# A nanobody against a Pseudomonadota transcriptional regulator

The starting design was a nanobody (VHH) set against the helices and connecting loops of a transcriptional regulator from Pseudomonadota, mainly through CDR2 and CDR3.

Target sequence: MARDTASSSIFPKRLKQARERSGLTQEQLGIRAGIDEFSASARVNQYEKGKHAPGIQTSQHLAKALHVPTSFLYEEDDLLANLIITAGRLSKEKKKALLATAETLAEAKS

Starting nanobody: EVKLVESGGGLVQPGGSLRLSCAASGFTFSSYLMGWYRQTPGKQRDLVADISKVDNIYYGDSVKGRFTISRDNTKNTVYLQMNSLKPEDTAVYYCAARGGDGGGTRYWGQGTQVTVSS

The predicted pose of the binder on its target:
């Protein structure tokens, strides 16, 4: 099986960060994400150590189990990652308001 | 001795409600993830809902919006409020406790039958 190397990816850091904030062990996270319970701990540990990168479907299941947008797991910039996770908690109406504010700030002279 | 004792199951009409309780003893309840699983004959147990030691909650897609999990660490009890019940919710419901000591410890109750009959 061809394995993605994740040694330079932010994914391990973001996965561990979100898991610990959720109060989950590696096994508990894997089970929520639909990983077989007998391999859940080992698989999540491999993801967090950067030894194996999950495919996109598995990443989506992990993100759902952690209540974070999938994009959070791949965002290298800490400030933008915090914006992503915070925005993910907003209602549709508040997301629209946030987007409008961000567009205004982006259009303002630098 | 670890014990997980479920109660609150029964027979109910579609659209009805039940509240399941699971009283726990024999371990440090507040440090465990507590959950509810359900099983129909011939199938594997499915995760219905769980709640972490910091009250982070997960619901399976088929129950989200209808079921509510909660825990009371002072009573060592986890609850499942089941509203808008459907015939497909018919199953044996099991309480489960996962991992407080880093060893992957898992405990199961004996189960309580929930039957939703049209």
């Amino acid at each position: 099986m061809a394995r993605d190397t994740a040694s330079s990816s932010i994914f391990p850091k973001r996965l561990k960060q979100a898991r610990e904030r959720s109060g989950l062990t590696q096994e508990q996270l894997g089970i929520r994400a639909g990983i077989d319970e007998f391999s859940a701990s080992a698989r999540v540990n491999q993801y967090e150590k950067g030894k194996h990168a999950p495919g996109i479907q598995t990443s989506q299941h992990l993100a759902k189990a952690l209540h974070v947008p999938t994009s959070f797991l791949y965002e290298e910039d800490d400030l933008l990652a915090n914006l992503i996770i915070t925005a993910g908690r907003l209602s549709k109406e508040k997301k629209k308001a946030l987007l409008a504010t961000a567009e205004t700030l982006a259009e303002a002279k630098s | 001795e670890v014990k997980l004792v479920e109660s609150g199951g029964g027979l109910v009409q579609p659209g009805g409600s039940l509240r399941l309780s699971c009283a726990a003893s024999g371990f440090t309840f507040s440090s465990y993830l507590m959950g509810w699983y359900r099983q129909t004959p011939g199938k594997q147990r499915d995760l219905v809902a769980d709640i972490s030691k910091v009250d982070n909650i997960y619901y399976g897609d088929s129950v989200k919006g209808r079921f509510t999990i909660s825990r009371d660490n002072t009573k060592n009890t986890v609850y499942l409020q089941m509203n808008s019940l459907k015939p497909e919710d018919t199953a044996v419901y099991y309480c489960a406790a996962r991992g407080g000591d880093g060893g992957g410890t898992r405990y199961w109750g004996q189960g309580t039958q929930v039957t939703v009959s049209s």

Residues are numbered sequentially along each chain. In CDR2, D50, N56 and Y58 gathered around target R32, while S52 and I57 hydrogen-bonded to target S22 and H67, respectively. L33 of CDR1 rested on target Q28. Salt bridges joined R98 and R106 of CDR3 to target E37, and framework residue D61 to target K64.

All structures and binding changes here were computed from predicted interfaces rather than measured. Each mutant was built on the running best, initially the starting design, and compared with it; only improvements were carried forward.

## Around target R32 and Q28

D50E lengthened the aspartate that lay against target R32 in a salt bridge. After this mutation, predicted affinity was far lower. The mutant had no reliable pose. Since the charge was preserved, the pairing probably depended on the shorter reach of aspartate.

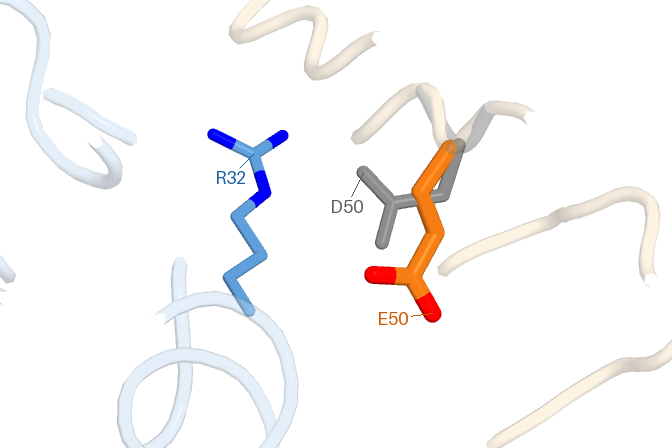
D50E beside target R32, overlaid on the earlier pose, with the old side chain gray, the new one orange and the target blue. Only one of the repeated predictions is pictured each time, with dashes for its possible hydrogen bonds; the text follows the consensus of the predictions, so the two can differ.

L33A trimmed the leucine resting on target Q28. Put simply, the nanobody was predicted to hold far less tightly. Its placement became uncertain, and alanine was probably too small to supply the packing that leucine had provided.

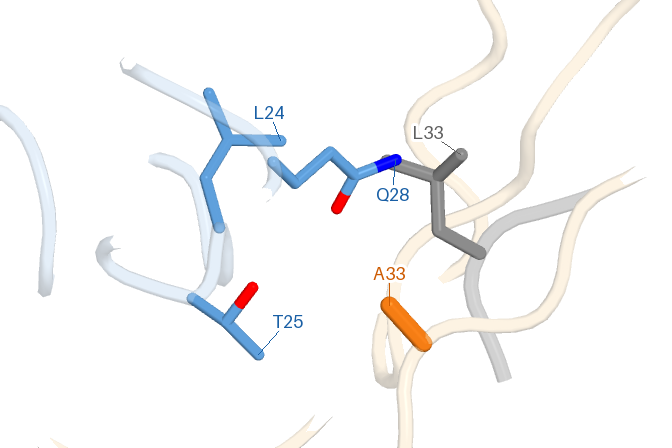
L33A with target L24, T25 and Q28.

S52D put an acid in place of the serine that hydrogen-bonded to the backbone of target S22. With it introduced, modelled binding was far looser. No dependable pose emerged. A carboxylate cannot donate a hydrogen bond as a hydroxyl can, and its extra bulk may also have fitted poorly.

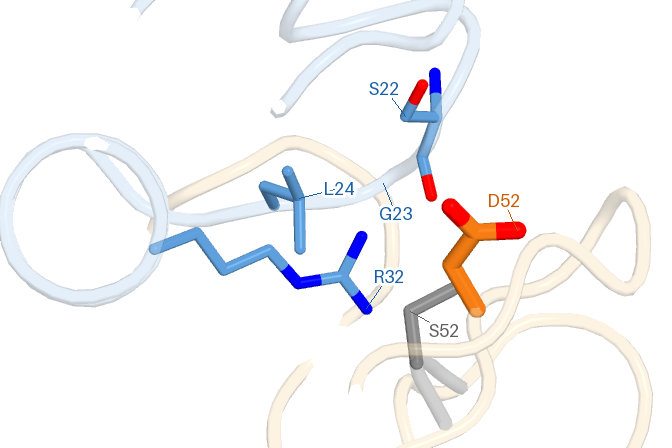
S52D with target S22, G23, L24 and R32.

## CDR3 and the turn at target G23

R106L exchanged an arginine, salt-bridged to target E37, for leucine. Predicted binding went up, and the mutant became the running best. L106 only grazed target E37, so the contacts did not explain the gain. Possibly the salt bridge had not repaid the cost of drawing its charges out of water.

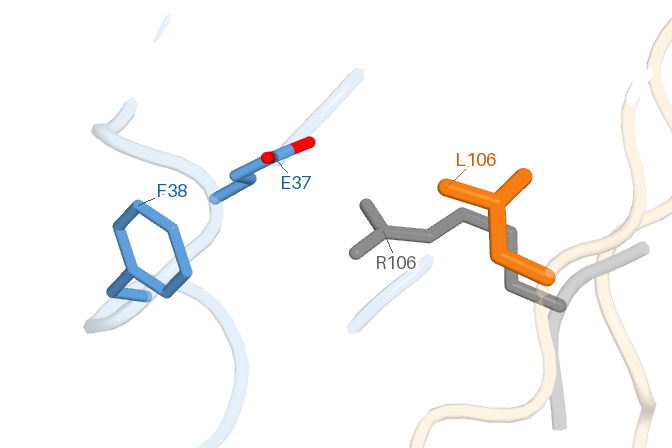
R106L with target E37 and F38.

G99D added an acidic side chain to a CDR3 glycine whose backbone hydrogen-bonded to target Q28. The model reported severely impaired binding. It could not place the mutant with confidence; the loop may have needed glycine's small size or its unusual backbone freedom.

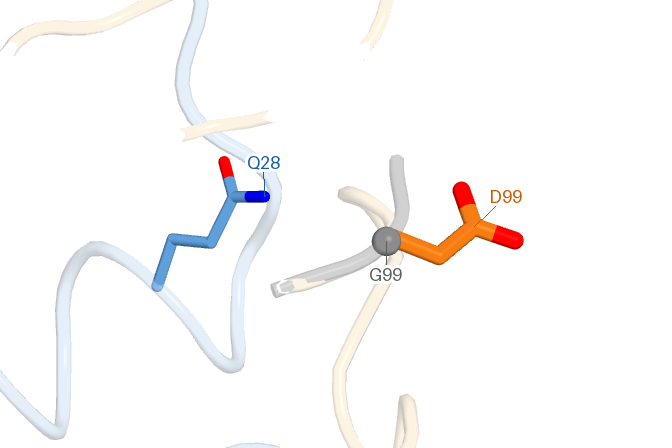
G99D overlaid on the earlier pose, beside target Q28.

S52Q replaced the serine bonded to the backbone of target S22 with a longer, neutral amide. The computed verdict was strongly detrimental. The pose was unresolved, but a loss without added charge suggested that size mattered here.

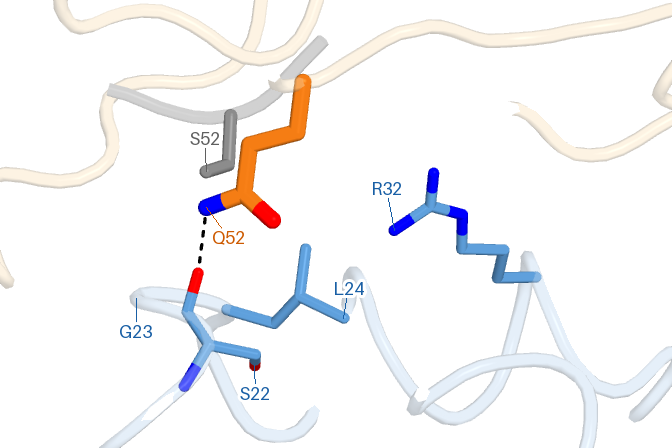
S52Q with target S22, G23, L24 and R32.

K53F substituted an aromatic ring for the CDR2 lysine lying against target G23. After the mutation, expected affinity was much lower. No trustworthy arrangement was found, and phenylalanine may have lacked the flexible reach or the charge that suited this spot.

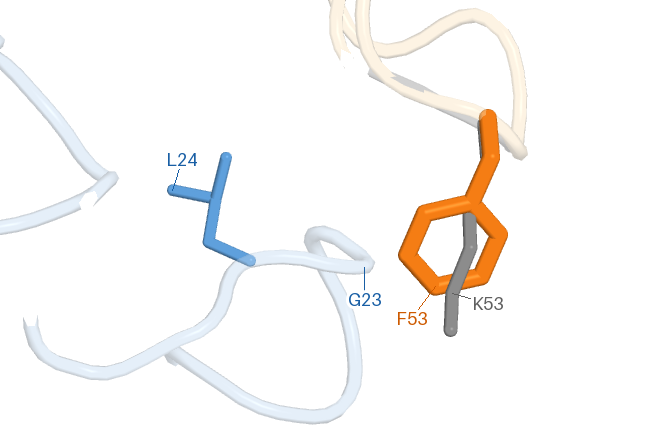
K53F overlaid on the earlier pose, with target G23 and L24.

G100Y placed tyrosine at a glycine that only brushed target T25 and Q28. In short, the modelled grip was far weaker. The complex was poorly defined, perhaps because the ring crowded the interface or changed the shape of CDR3.

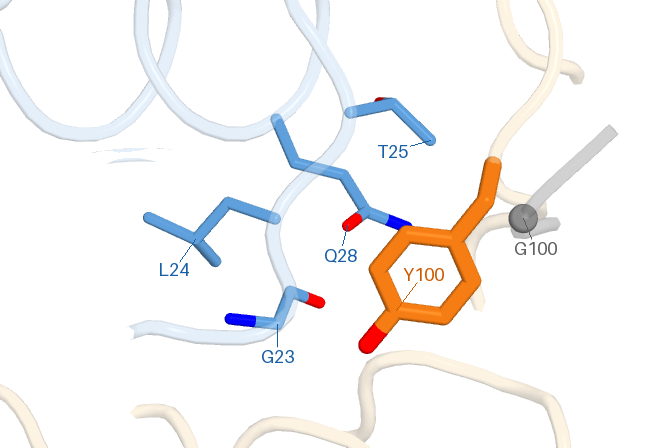
G100Y overlaid on the earlier pose, with target G23, L24, T25 and Q28.

## CDR2 between target S22 and H67

I57P introduced proline where the isoleucine backbone hydrogen-bonded to target H67. With this change, predicted binding was tighter, and it joined R106L in the running best. P57 kept the bond, while nanobody V54 came to rest on target G23 and nanobody L47 left target R32. Proline restricts the backbone and may have steadied CDR2 in a useful shape.

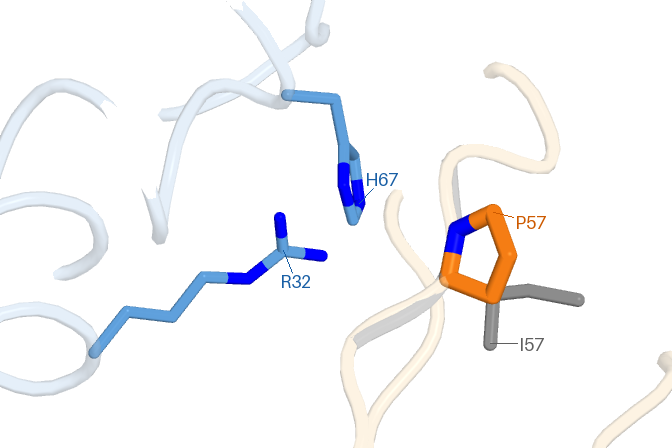
I57P with target R32 and H67.

S52Y enlarged the serine that now touched target G23 as well as bonding to the backbone of target S22. Computed binding fell steeply. The nanobody took a different pose, with Y52 against target I31 and hydrogen-bonded to target E37. The ring probably could not fit where serine had sat.

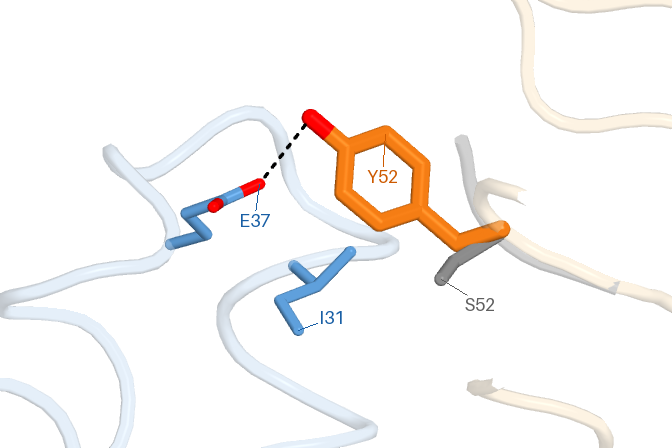
S52Y with target I31 and E37, the earlier nanobody overlaid on the new pose.

N56S shortened a residue that leaned on target S22 and hydrogen-bonded to target R32 through both backbone and side chain. The model returned essentially unaltered binding, so N56 stayed. Serine made the same contacts, suggesting that either small polar residue could serve.

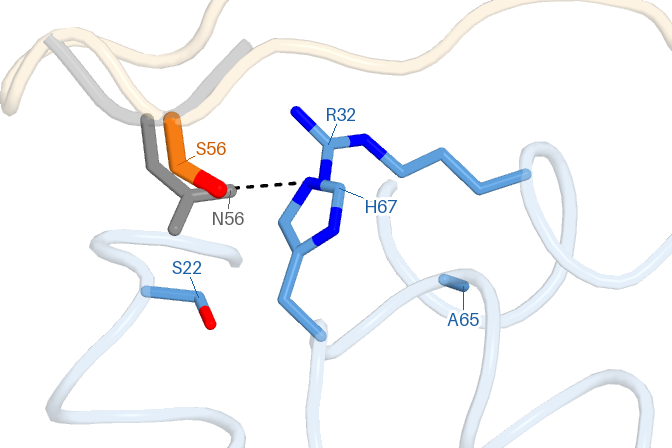
N56S with target S22, R32, A65 and H67.

## The CDR3 backbone along target E27 and Q28

G99Q gave a neutral side chain to the glycine whose backbone bonded to target Q28. The mutant was judged highly detrimental to predicted binding. As with aspartate, no credible pose resulted, which pointed to a need for glycine itself more than a problem of charge.

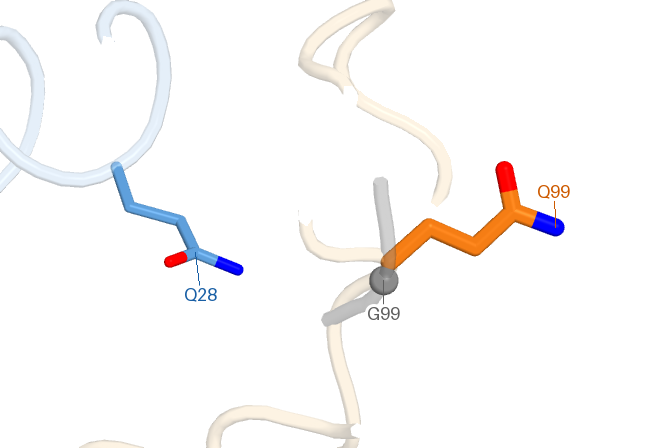
G99Q overlaid on the earlier pose, beside target Q28.

R98A cut back an arginine that, in the running best, lay on target I31 and made a backbone hydrogen bond to target Q28. Afterwards, predicted affinity was higher, and the mutation was carried forward with I57P and R106L. A98 retained the backbone bond, and nanobody S52 gained contact with target L24. Removing the long side chain may have let the surfaces settle together.

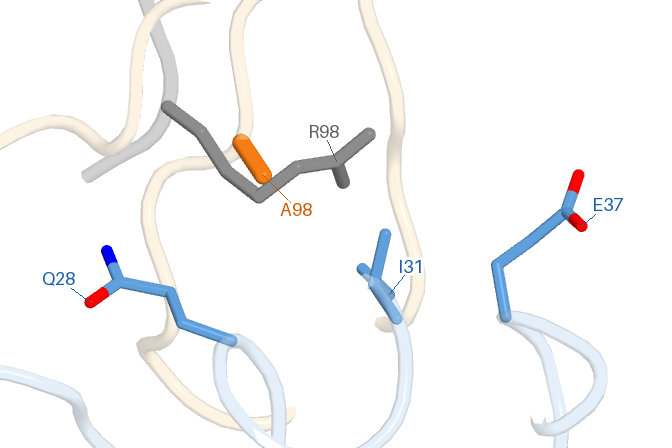
R98A with target Q28, I31 and E37.

G102D put aspartate at a glycine whose backbone hydrogen-bonded to target E27. Put simply, the nanobody was expected to hold about as before, and G102 was retained. The bond gave way to a close approach between the like charges of D102 and target E27, so the contacts did not account for the tolerance.

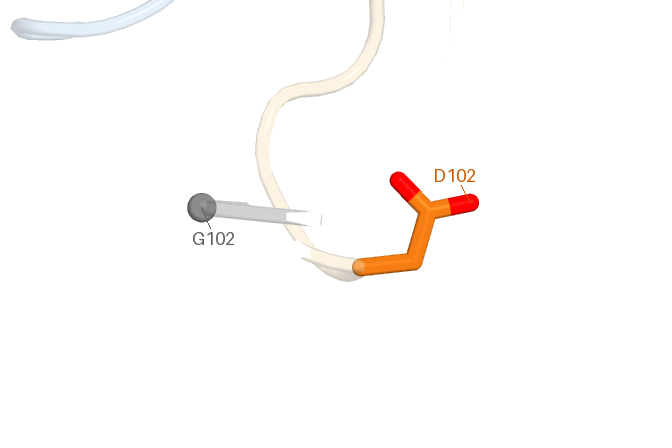
G102D, with the earlier nanobody overlaid on the new pose and no target residue near enough to draw.

## The packing surface of CDR1 and CDR2

L33N swapped the leucine on target Q28 for a polar residue of similar size. Once it was introduced, modelled binding was much looser. N33 still touched target Q28 and hydrogen-bonded both to it and to the backbone of target G23. Contacts shifted elsewhere too: among other changes, nanobody L47 met target I31 and nanobody A98 lost its bond to target Q28. The new bonds apparently could not replace a well-fitted nonpolar side chain.

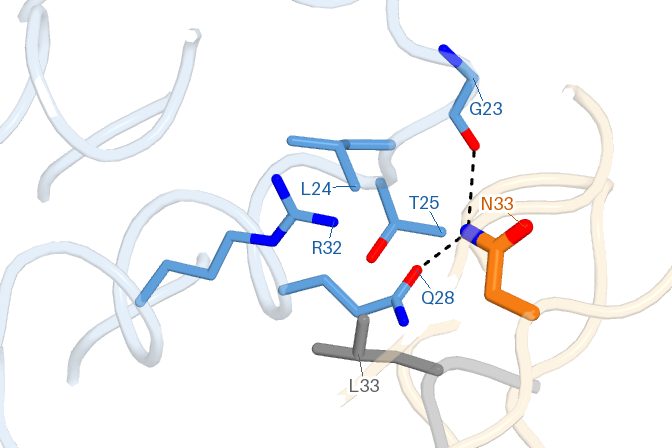
L33N with target G23, L24, T25, Q28 and R32.

K53Q replaced the lysine against target G23 with a flexible, neutral residue. Predicted binding dropped sharply. The pose was uncertain, but together with K53F the result suggested that lysine's length or positive charge mattered.

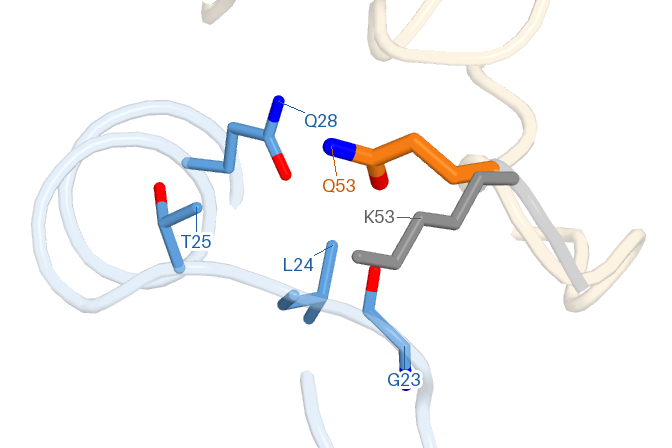
K53Q overlaid on the earlier pose, with target G23, L24, T25 and Q28.

S52G removed the side chain that bonded to the backbone of target S22 and touched target L24. The model indicated impaired binding. G52 merely skimmed target R32, nanobody V54 left target G23, and nanobody N56 traded its packing on target S22 for a bond to that residue's backbone. The loss was milder than with larger residues, probably because glycine fitted but lacked the hydroxyl.

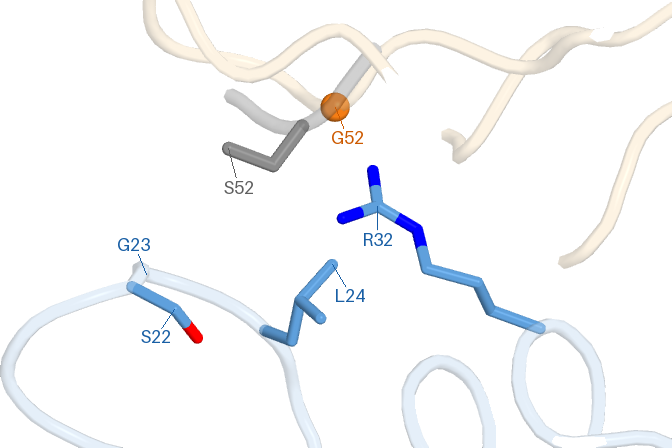
S52G with target S22, G23, L24 and R32.

Y58V reduced the tyrosine spread across target R32, K64 and A65 to a small branched residue. The computed verdict was detrimental. V58 still met target R32 and A65 and reached target H67, but lost target K64. The broad ring probably covered this patch better.

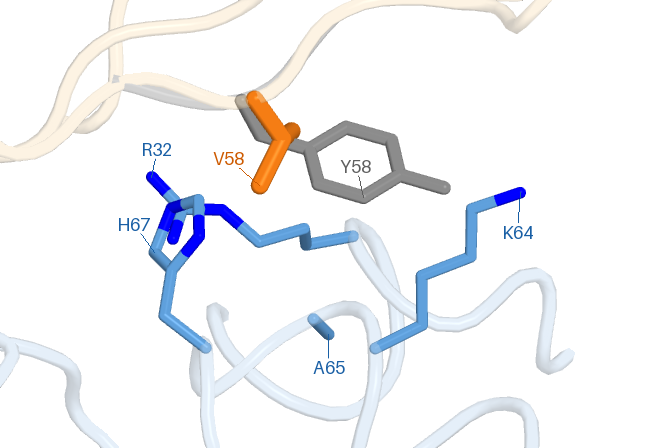
Y58V with target R32, K64, A65 and H67.

L33F put a larger nonpolar residue in place of the leucine on target Q28. After this mutation, predicted affinity was far lower. No convincing pose remained. Taken with alanine and asparagine, phenylalanine suggested that the site selected for shape as well as nonpolar character.

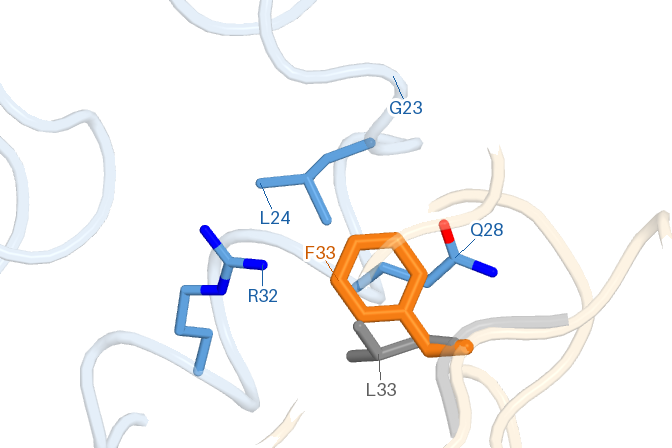
L33F overlaid on the earlier pose, with target G23, L24, Q28 and R32.

## The interface as a whole

The best design overall was I57P/R98A/R106L. It was predicted to bind far better than the start, and its interface was modelled with confidence.

Final nanobody: EVKLVESGGGLVQPGGSLRLSCAASGFTFSSYLMGWYRQTPGKQRDLVADISKVDNPYYGDSVKGRFTISRDNTKNTVYLQMNSLKPEDTAVYYCAAAGGDGGGTLYWGQGTQVTVSS

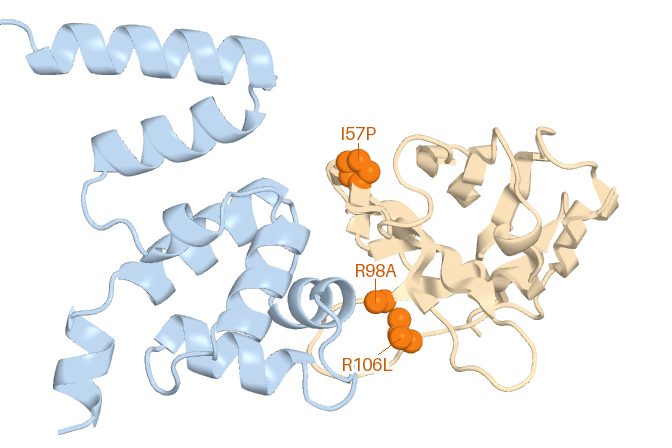
The final complex, with the target pale blue, the nanobody pale orange and the side chains that differ from the start as orange spheres.

The predictions favored a binder that surrounded target R32 with a short acid at position 50, a small polar residue at 56 and a broad ring at 58, with proline at 57. Along target S22 to Q28, they favored the nanobody's leucine at 33, serine at 52 and lysine at 53. Nanobody D61 also paired with target K64, although that position was never varied.

In CDR3, the preferred design relied mostly on its backbone: A98 and G99 bonded to target Q28, and G100, G102 and G104 to target E27. Alanine at 98 and leucine at 106 were favored over arginines, with L106 ultimately resting on target I31 and E37.

The changes to avoid in the binder, by these predictions, were added side chains at 99, bulk at 52 or 100, a longer acid at 50, and loss of L33, K53, the S52 hydroxyl or the Y58 ring. Close fit appeared to matter more to this target than extra hydrogen bonds or salt bridges.